Side-chain replacements in a minibinder against a Streptomyces LuxR-type protein

The target is an HTH luxR-type domain-containing protein from Streptomyces.

Target sequence: MSRTRGVAHAPMPNTRLTPAEIRALSALAEGLDTVSALTKLDIALDTFNRTLRNIGNKQHRYTRASKVHAAYLSGELLLRAALASPEISDDDRKLWVALAAQPDLQATADAVHLSRATTTKRIDDLVARFGAHNAPHLVTLGHAYGLFETTATTGPAKGMSR

Starting binder sequence: MIEVRVDGKDFLRILFRGGRVYGEARIGGKRYRKSYRITPEYEEKAEAALRRTARRVKNLRDLKELYRLYRVAGEAGEKKAKKQRKAERLLS

Backbone model:
């Protein structure tokens, strides 16, 4: 039907995550793989895949890890607890930040100047080294450690109007 | 053993045995056969998810979805088994 009639503005892409989308990301954030997530959420595989696709379209993020990261940054996922940070080497920190912040594997690989295949292997090693279940869980650990916070980048000491 | 049949001719059979999971299917007239190595600990999770989905199969579309889940579970299980063997080798 006509979009200009009865609508205060053009149909906007829904940028907020639905409750179902938040539940799916929460499962990923705690480190559940696909099989475990389907069991916990009690949904079909097709529904899960569509949910993740819809999240990606809203966030412009195309890895499970980057989706979880974006949702923590937006406040749609809430961190359960802060943890004391272990020692993290500069190389590990750079890779960790890239896998969380970049929208896809190619962008992650570009950010660390490696091939996609090497980047995948390095991410798997990082996951194992810090005892995560997988990359989305590693992102959750990064948030818990305060890894993604910097004094300079937080210029919003009073940044959010809300 | 998990077995689901649709329309009397299309089916999926899944058997866990001897550290492997076996799948045999006829879907839309095509035959599929694939097995995966699977660890005992992951087997329980995979079987539970597959049985839950199998109980909901009503038609061919649902059967295709179950077969896709079988492949997802099998590939994840095989990846875990491979990672476990690598870790054990590095500890020796």
């Amino acid at each position: 039907m006509s979009r200009t009639r009865g609508v205060a503005h053009a149909p906007m892409p829904n940028t907020r995550l639905t409750p179902a989308e938040i539940r799916a990301l929460s499962a990923l954030a705690e480190g559940l793989d696909t099989v475990s997530a389907l069991t916990k959420l009690d949904i079909a595989l097709d529904t899960f895949n569509r949910t993740l696709r819809n999240i990606g379209n809203k966030q412009h993020r195309y890895t499970r890890a980057s989706k979880v990261h974006a949702a923590y940054l937006s406040g749609e996922l809430l961190l359960r607890a802060a943890l004391a940070s272990p020692e993290i080497s500069d190389d590990d920190r750079k890779l960790w930040v890239a896998l969380a912040a970049q929208p896809d594997l190619q962008a992650t690989a570009d950010a660390v100047h490696l091939s996609r295949a090497t980047t995948t292997k390095r991410i798997d090693d990082l996951v194992a080294r810090f005892g995560a279940h997988n990359a989305p869980h590693l992102v959750t650990l990064g948030h818990a450690y305060g890894l993604f916070e910097t004094t300079a980048t937080t210029g919003p000491a009073k940044g959010m109007s809300r | 053993m998990i077995e689901v049949r649709v329309d009397g001719k299309d089916f999926l059979r899944i058997l866990f045995r001897g550290g492997r999971v076996y799948g045999e299917a006829r879907i839309g007239g095509k035959r599929y056969r694939k097995s995966y190595r699977i660890t005992p600990e992951y087997e329980e999770k995979a079987e539970a998810a597959l049985r839950r989905t199998a109980r909901r199969v009503k038609n061919l579309r649902d059967l295709k979805e179950l077969y896709r889940l079988y492949r997802v579970a099998g590939e994840a299980g095989e990846k875990k088994a491979k990672k476990q063997r690598k870790a054990e080798r590095l500890l020796s």

Every structure and every effect on binding described here comes from computation rather than measurement.

What happens when the starting binder, our first template, receives K45Y in helix 1 and E65R in helix 2?

Result: Predicted affinity is far lower. In the template, K45 only grazes target V35 and S36, while E65 rests against target L45 and D46 and hydrogen-bonds to their backbone. The variant cannot be placed reliably on the target, and neither replacement can be blamed alone.

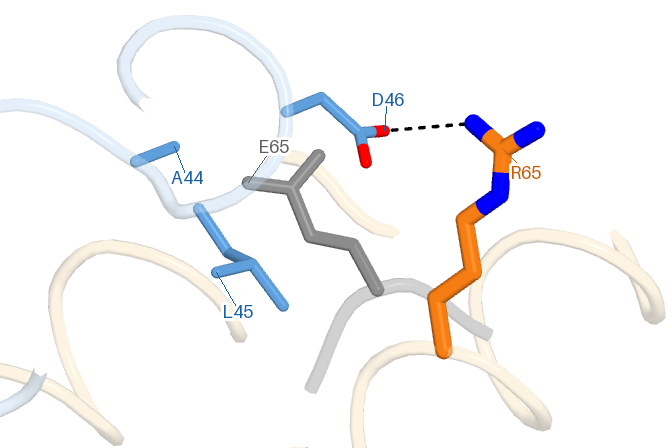
E65R is shown near target A44, L45 and D46, with the old side chain gray, the new one orange and target residues blue. These views use one predicted model apiece and draw its polar contacts as dashes; a bond that most other predictions lack is treated as absent in the text.

How does the binder fare with A49Y in helix 1 and R68F in helix 2?

Result: The pair is predicted to diminish binding greatly. Binder A49 lightly touches target V35 and T39, and R68 forms a salt bridge with target D46. No dependable complex emerges for the variant, so crowding by tyrosine and loss of the charge pair are only possible causes.

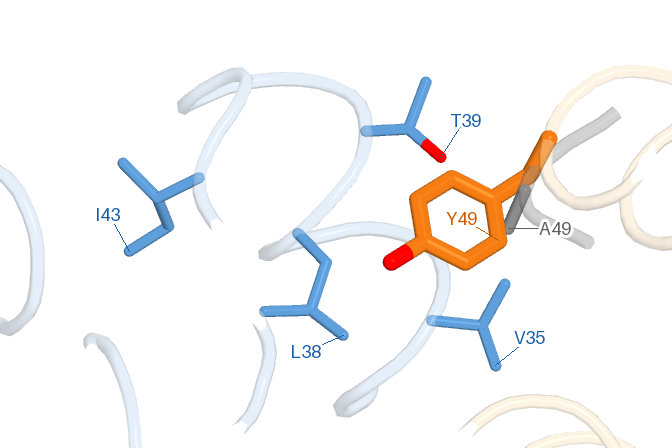
A49Y is shown with target V35, L38, T39 and I43.

What about A49T on its own?

Result: Predicted affinity is lower. Threonine lies against target V35 and hydrogen-bonds to target T39, both of which alanine merely brushes, and binder K45 also settles against V35. However, binder Y42 loses its hydrogen bond to target D33, which may outweigh the gains.

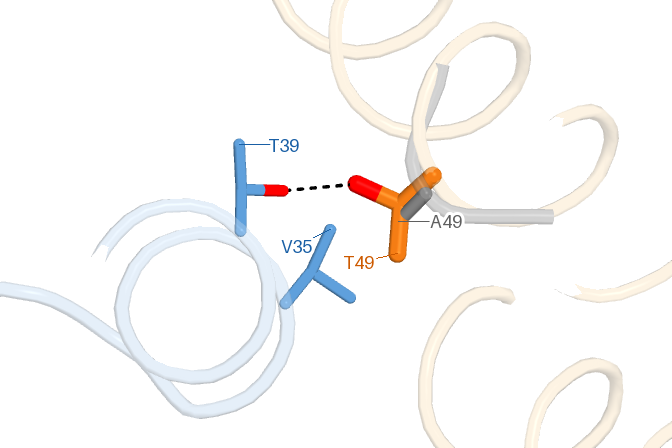
A49T appears beside target V35 and T39.

What does E65L do in helix 2?

Result: This step is predicted to diminish binding. Leucine still touches target D46 and removes a negative charge from beside it, but its side chain cannot hydrogen-bond to the target backbone. Binder R68 also loses its bridge to D46. These polar contacts seem worth more than relief from repulsion.

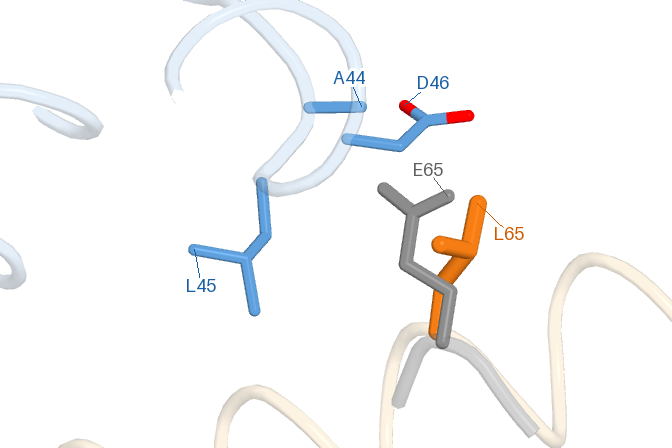
E65L is drawn with target A44, L45 and D46.

And if E65N is combined with R56Y in helix 1?

Result: Predicted affinity is again lower. Asparagine hydrogen-bonds to target D46 but lacks glutamate's packing and backbone bonds. Tyrosine gives up arginine's salt bridge to target D42 and finds no lasting partner. Either loss could matter.

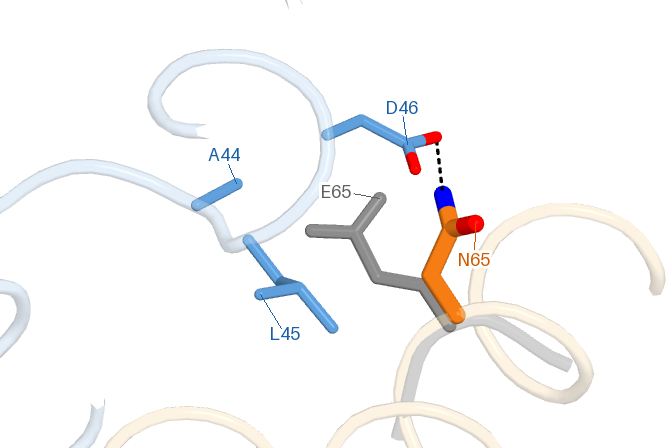
E65N appears near target A44, L45 and D46.

What follows from R56M alone?

Result: The replacement is predicted to diminish binding. Uncharged methionine cannot keep the salt bridge to target D42, and the bridge from binder R68 to target D46 disappears too. Positive charge here appears useful to this template.

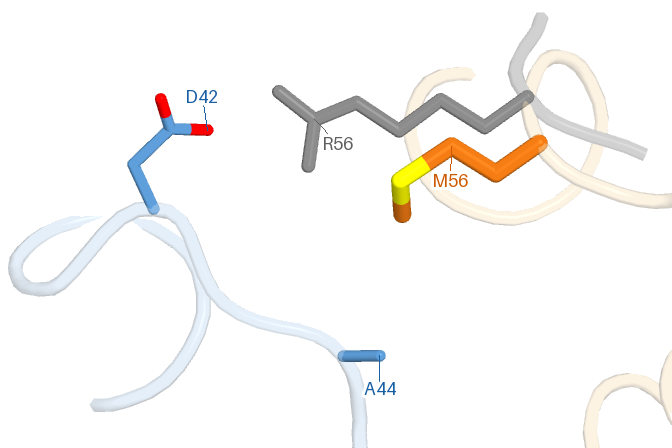
R56M is shown with target D42 and A44.

How does the template respond to A49V?

Result: Predicted affinity is higher, and this variant becomes the template. Valine packs against target L38, while binder Y42 gains packing with target D33 and binder L69 with target L45. Binder R52 loses its hydrogen bond to the L38 backbone. Valine resembles threonine in shape, so their different outcomes suggest that this spot prefers a nonpolar group.

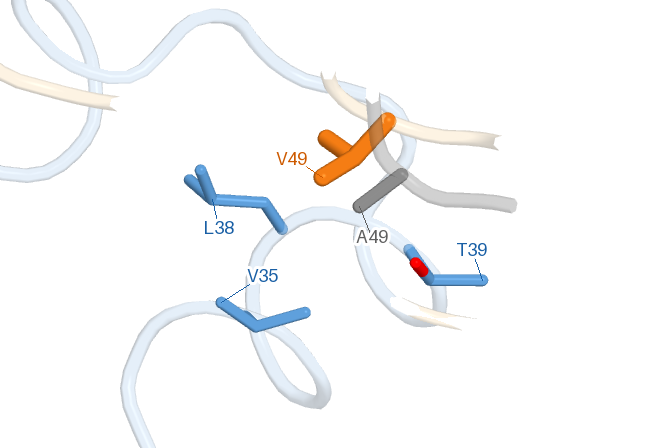
A49V is drawn among target V35, L38 and T39.

With V49 in place, what comes of R52K in helix 1 plus L90A in helix 2?

Result: Together they are predicted to boost binding, and both enter the template. Lysine keeps arginine's salt bridge to target D42, and neither residue at position 90 holds a contact with the target. The contacts do not explain the gain, and we cannot credit either replacement separately.

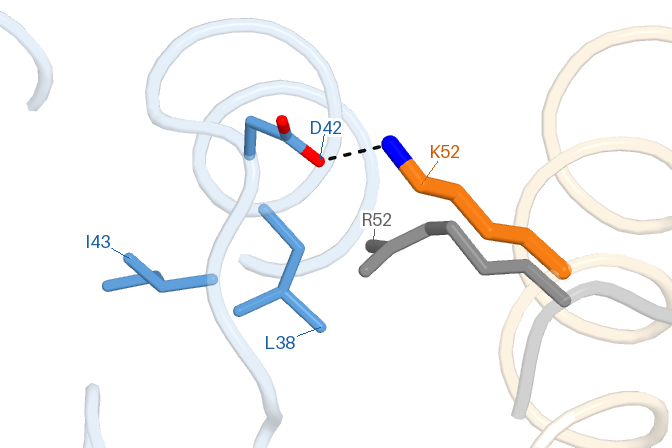
R52K appears with target L38, D42 and I43.

What is the effect of A76E in helix 2?

Result: Predicted affinity is essentially unchanged, so the template stays. Where alanine skims target D33, glutamate presses against D33 and T34 and hydrogen-bonds to T34 and the backbone of T34 and V35. Binder K45 gains a hydrogen bond to target S36. But the new negative charge sits near that of D33, and binder Y42 loses its hold on that residue, so gains and costs may cancel.

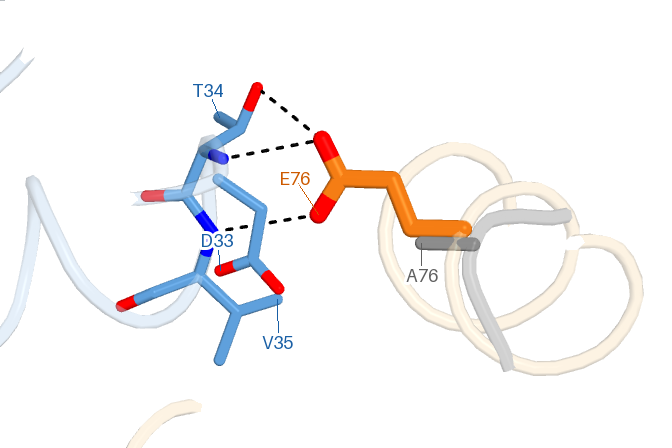
A76E is shown beside target D33, T34 and V35.

Where does K52Q take the design?

Result: Predicted affinity is much lower. A neutral hydrogen bond replaces the salt bridge to target D42. Binder Y42 also stops packing against target D33, and binder R68 loses its bridge to target D46. Hydrogen bonding apparently cannot stand in for positive charge here.

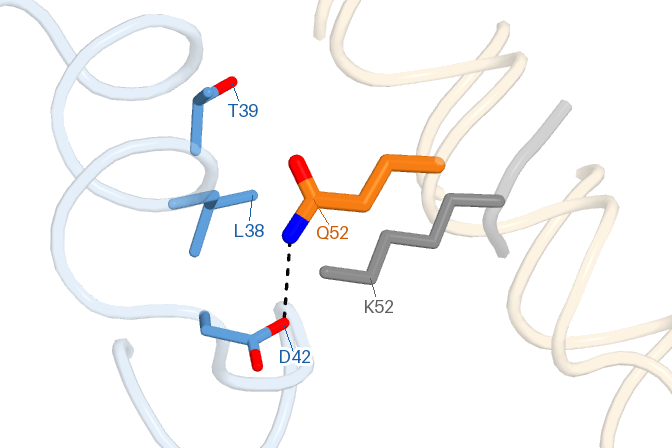
K52Q is drawn with target L38, T39 and D42.

What does A48P do in helix 1?

Result: It is predicted to diminish binding. Neither residue engages the target steadily, yet binder Y42 loses its contacts with target D33 and V35. Proline lacks the backbone hydrogen that helices rely on, so it may distort the helix and displace Y42.

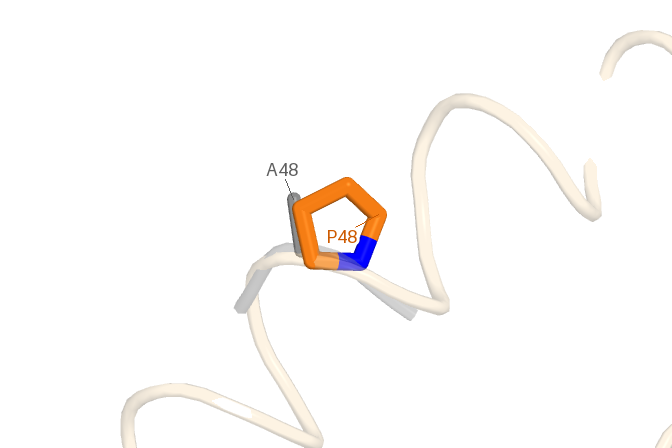
A48P is shown with no target residue close enough to draw.

How about I27L in strand 3 together with V49L?

Result: Predicted affinity is lower. Position 27 has no stable target contact either way, and L49 touches target V35 and L38, as V49 does in this template. Binder K45 gains contacts with target D33, V35 and S36, including a salt bridge to D33, while binder Y42 lets go of D33. The larger leucine may shift the helix, though I27L could also contribute.

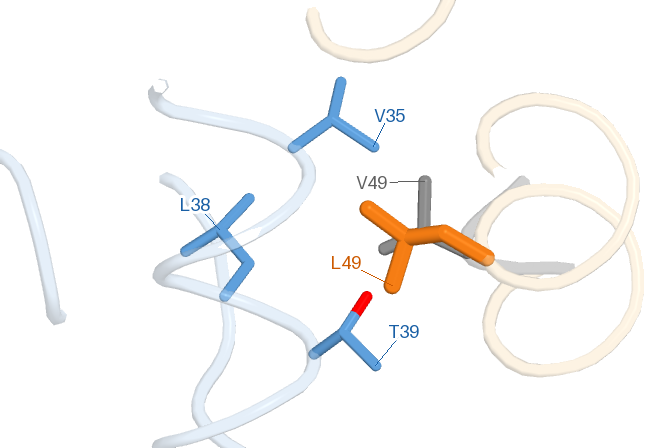
V49L appears among target V35, L38 and T39.

What happens with K30R in strand 4?

Result: Predicted binding is about the same, and the template keeps K30. Both side chains are positive and neither stays in touch with the target, which plausibly makes the exchange neutral.

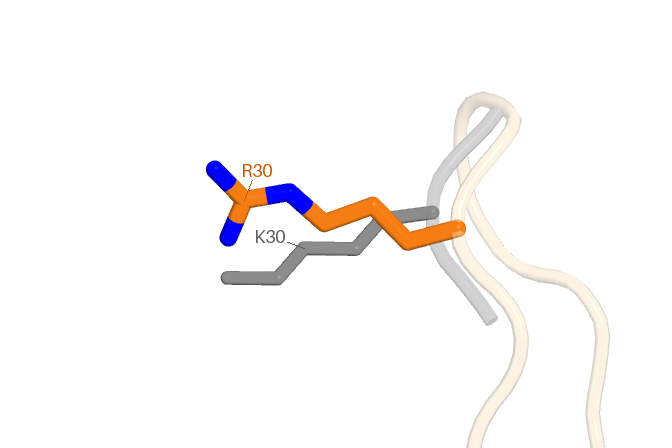
K30R is shown with no target residue within drawing range.

And with L12V in strand 2?

Result: This step is predicted to diminish binding. Neither side chain contacts the target consistently, but binder Y42 loses its packing against target D33 as binder K45 gains contacts with target V35 and S36. An indirect effect through the binder's fold is possible.

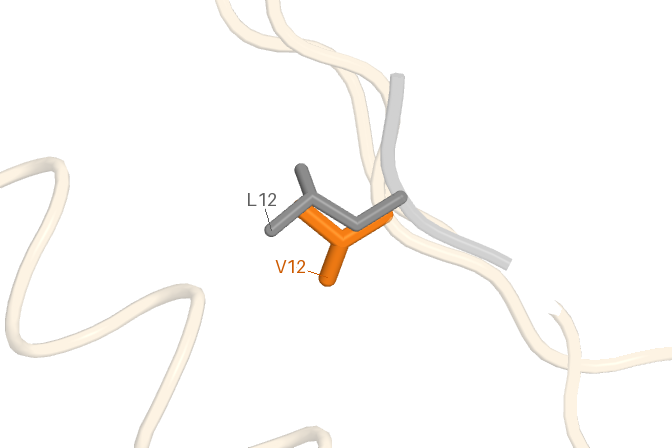
L12V appears without target residues, none being near enough to draw.

What do K52L and the helix 2 replacement L69A do together?

Result: Predicted affinity is far lower. In the template, K52 pairs with target D42, and L69 lightly touches target L38 and L45. The variant has no reliably modelled binding arrangement. Losing the charge is a likely cause, given K52Q, but L69A may share responsibility.

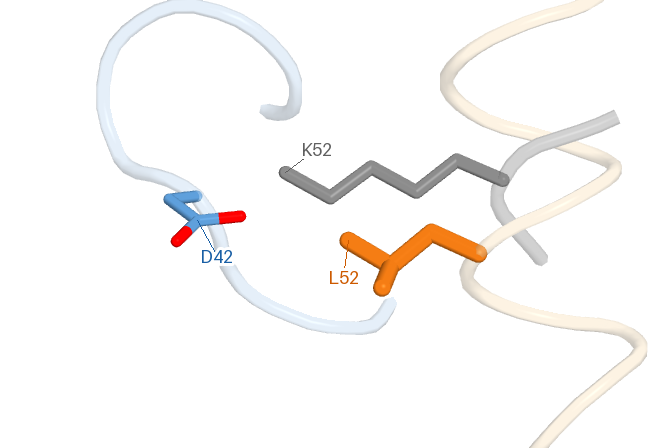
K52L is drawn beside target D42.

How does the binder fare with Y42F in helix 1 and A76G in helix 2?

Result: The pair is predicted to diminish binding sharply. Phenylalanine stays against target V35 but lacks tyrosine's hydroxyl, and both the hydrogen bond and the packing with target D33 vanish. Glycine loses alanine's faint contact with D33 and may loosen the helix. Binder K45 gains a hydrogen bond to target S36, evidently too little to compensate. The replacements' separate effects are unknown.

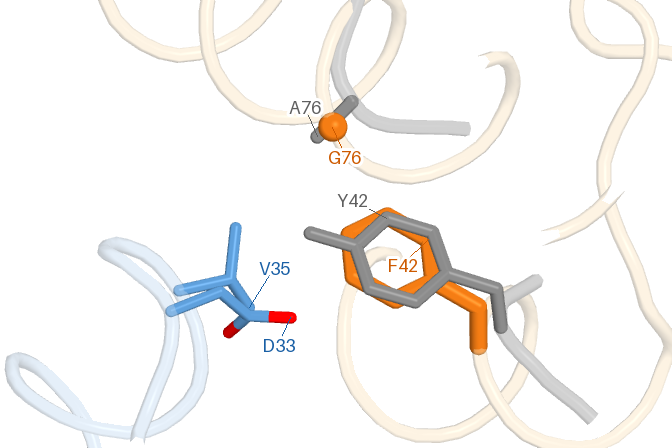
Y42F and A76G are shown with target D33 and V35.

The best design overall carries A49V, R52K and L90A, and its predicted affinity is far higher than that of the starting binder.

Final binder sequence: MIEVRVDGKDFLRILFRGGRVYGEARIGGKRYRKSYRITPEYEEKAEAVLRKTARRVKNLRDLKELYRLYRVAGEAGEKKAKKQRKAERALS

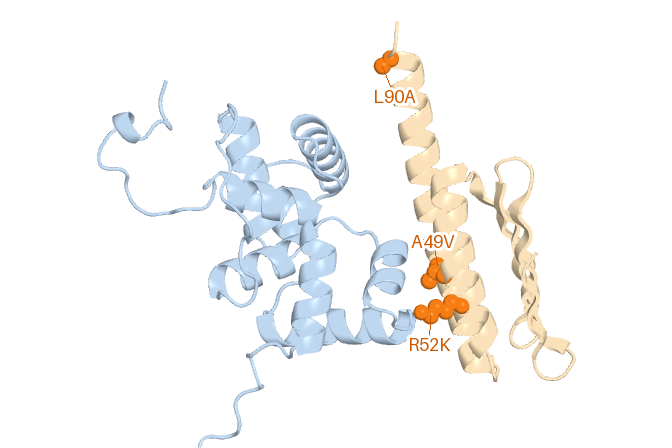
The whole final complex is shown with the target pale blue, the binder pale orange and the side chains that differ from the start as orange spheres.

What, then, does this target want? The predictions favor positive side chains facing its aspartates. In the confidently modelled final interface, binder K52 pairs with target D42, R68 with target D46 and K80 with target D33. Binder R56 also seems worth keeping, although its early bridge to D42 is not among the final contacts.

They also favor a compact nonpolar valine at binder position 49, against target V35 and L38, and tyrosine at 42, against target V35 and hydrogen-bonded to target D33. Binder V72 adds packing with target T34. Glutamate is preferred at 65, where it bonds to the backbone of target L45 and D46 despite the nearby like charge. Binder K86 similarly remains near target K121, with an untested effect.

The predictions argue against neutral residues at binder position 52, polar or probably larger ones at 49, and proline at 48. They also suggest caution with any replacement, even one outside the interface, that pulls binder Y42 from target D33, since no such variant improves on its template, whatever contacts it gains.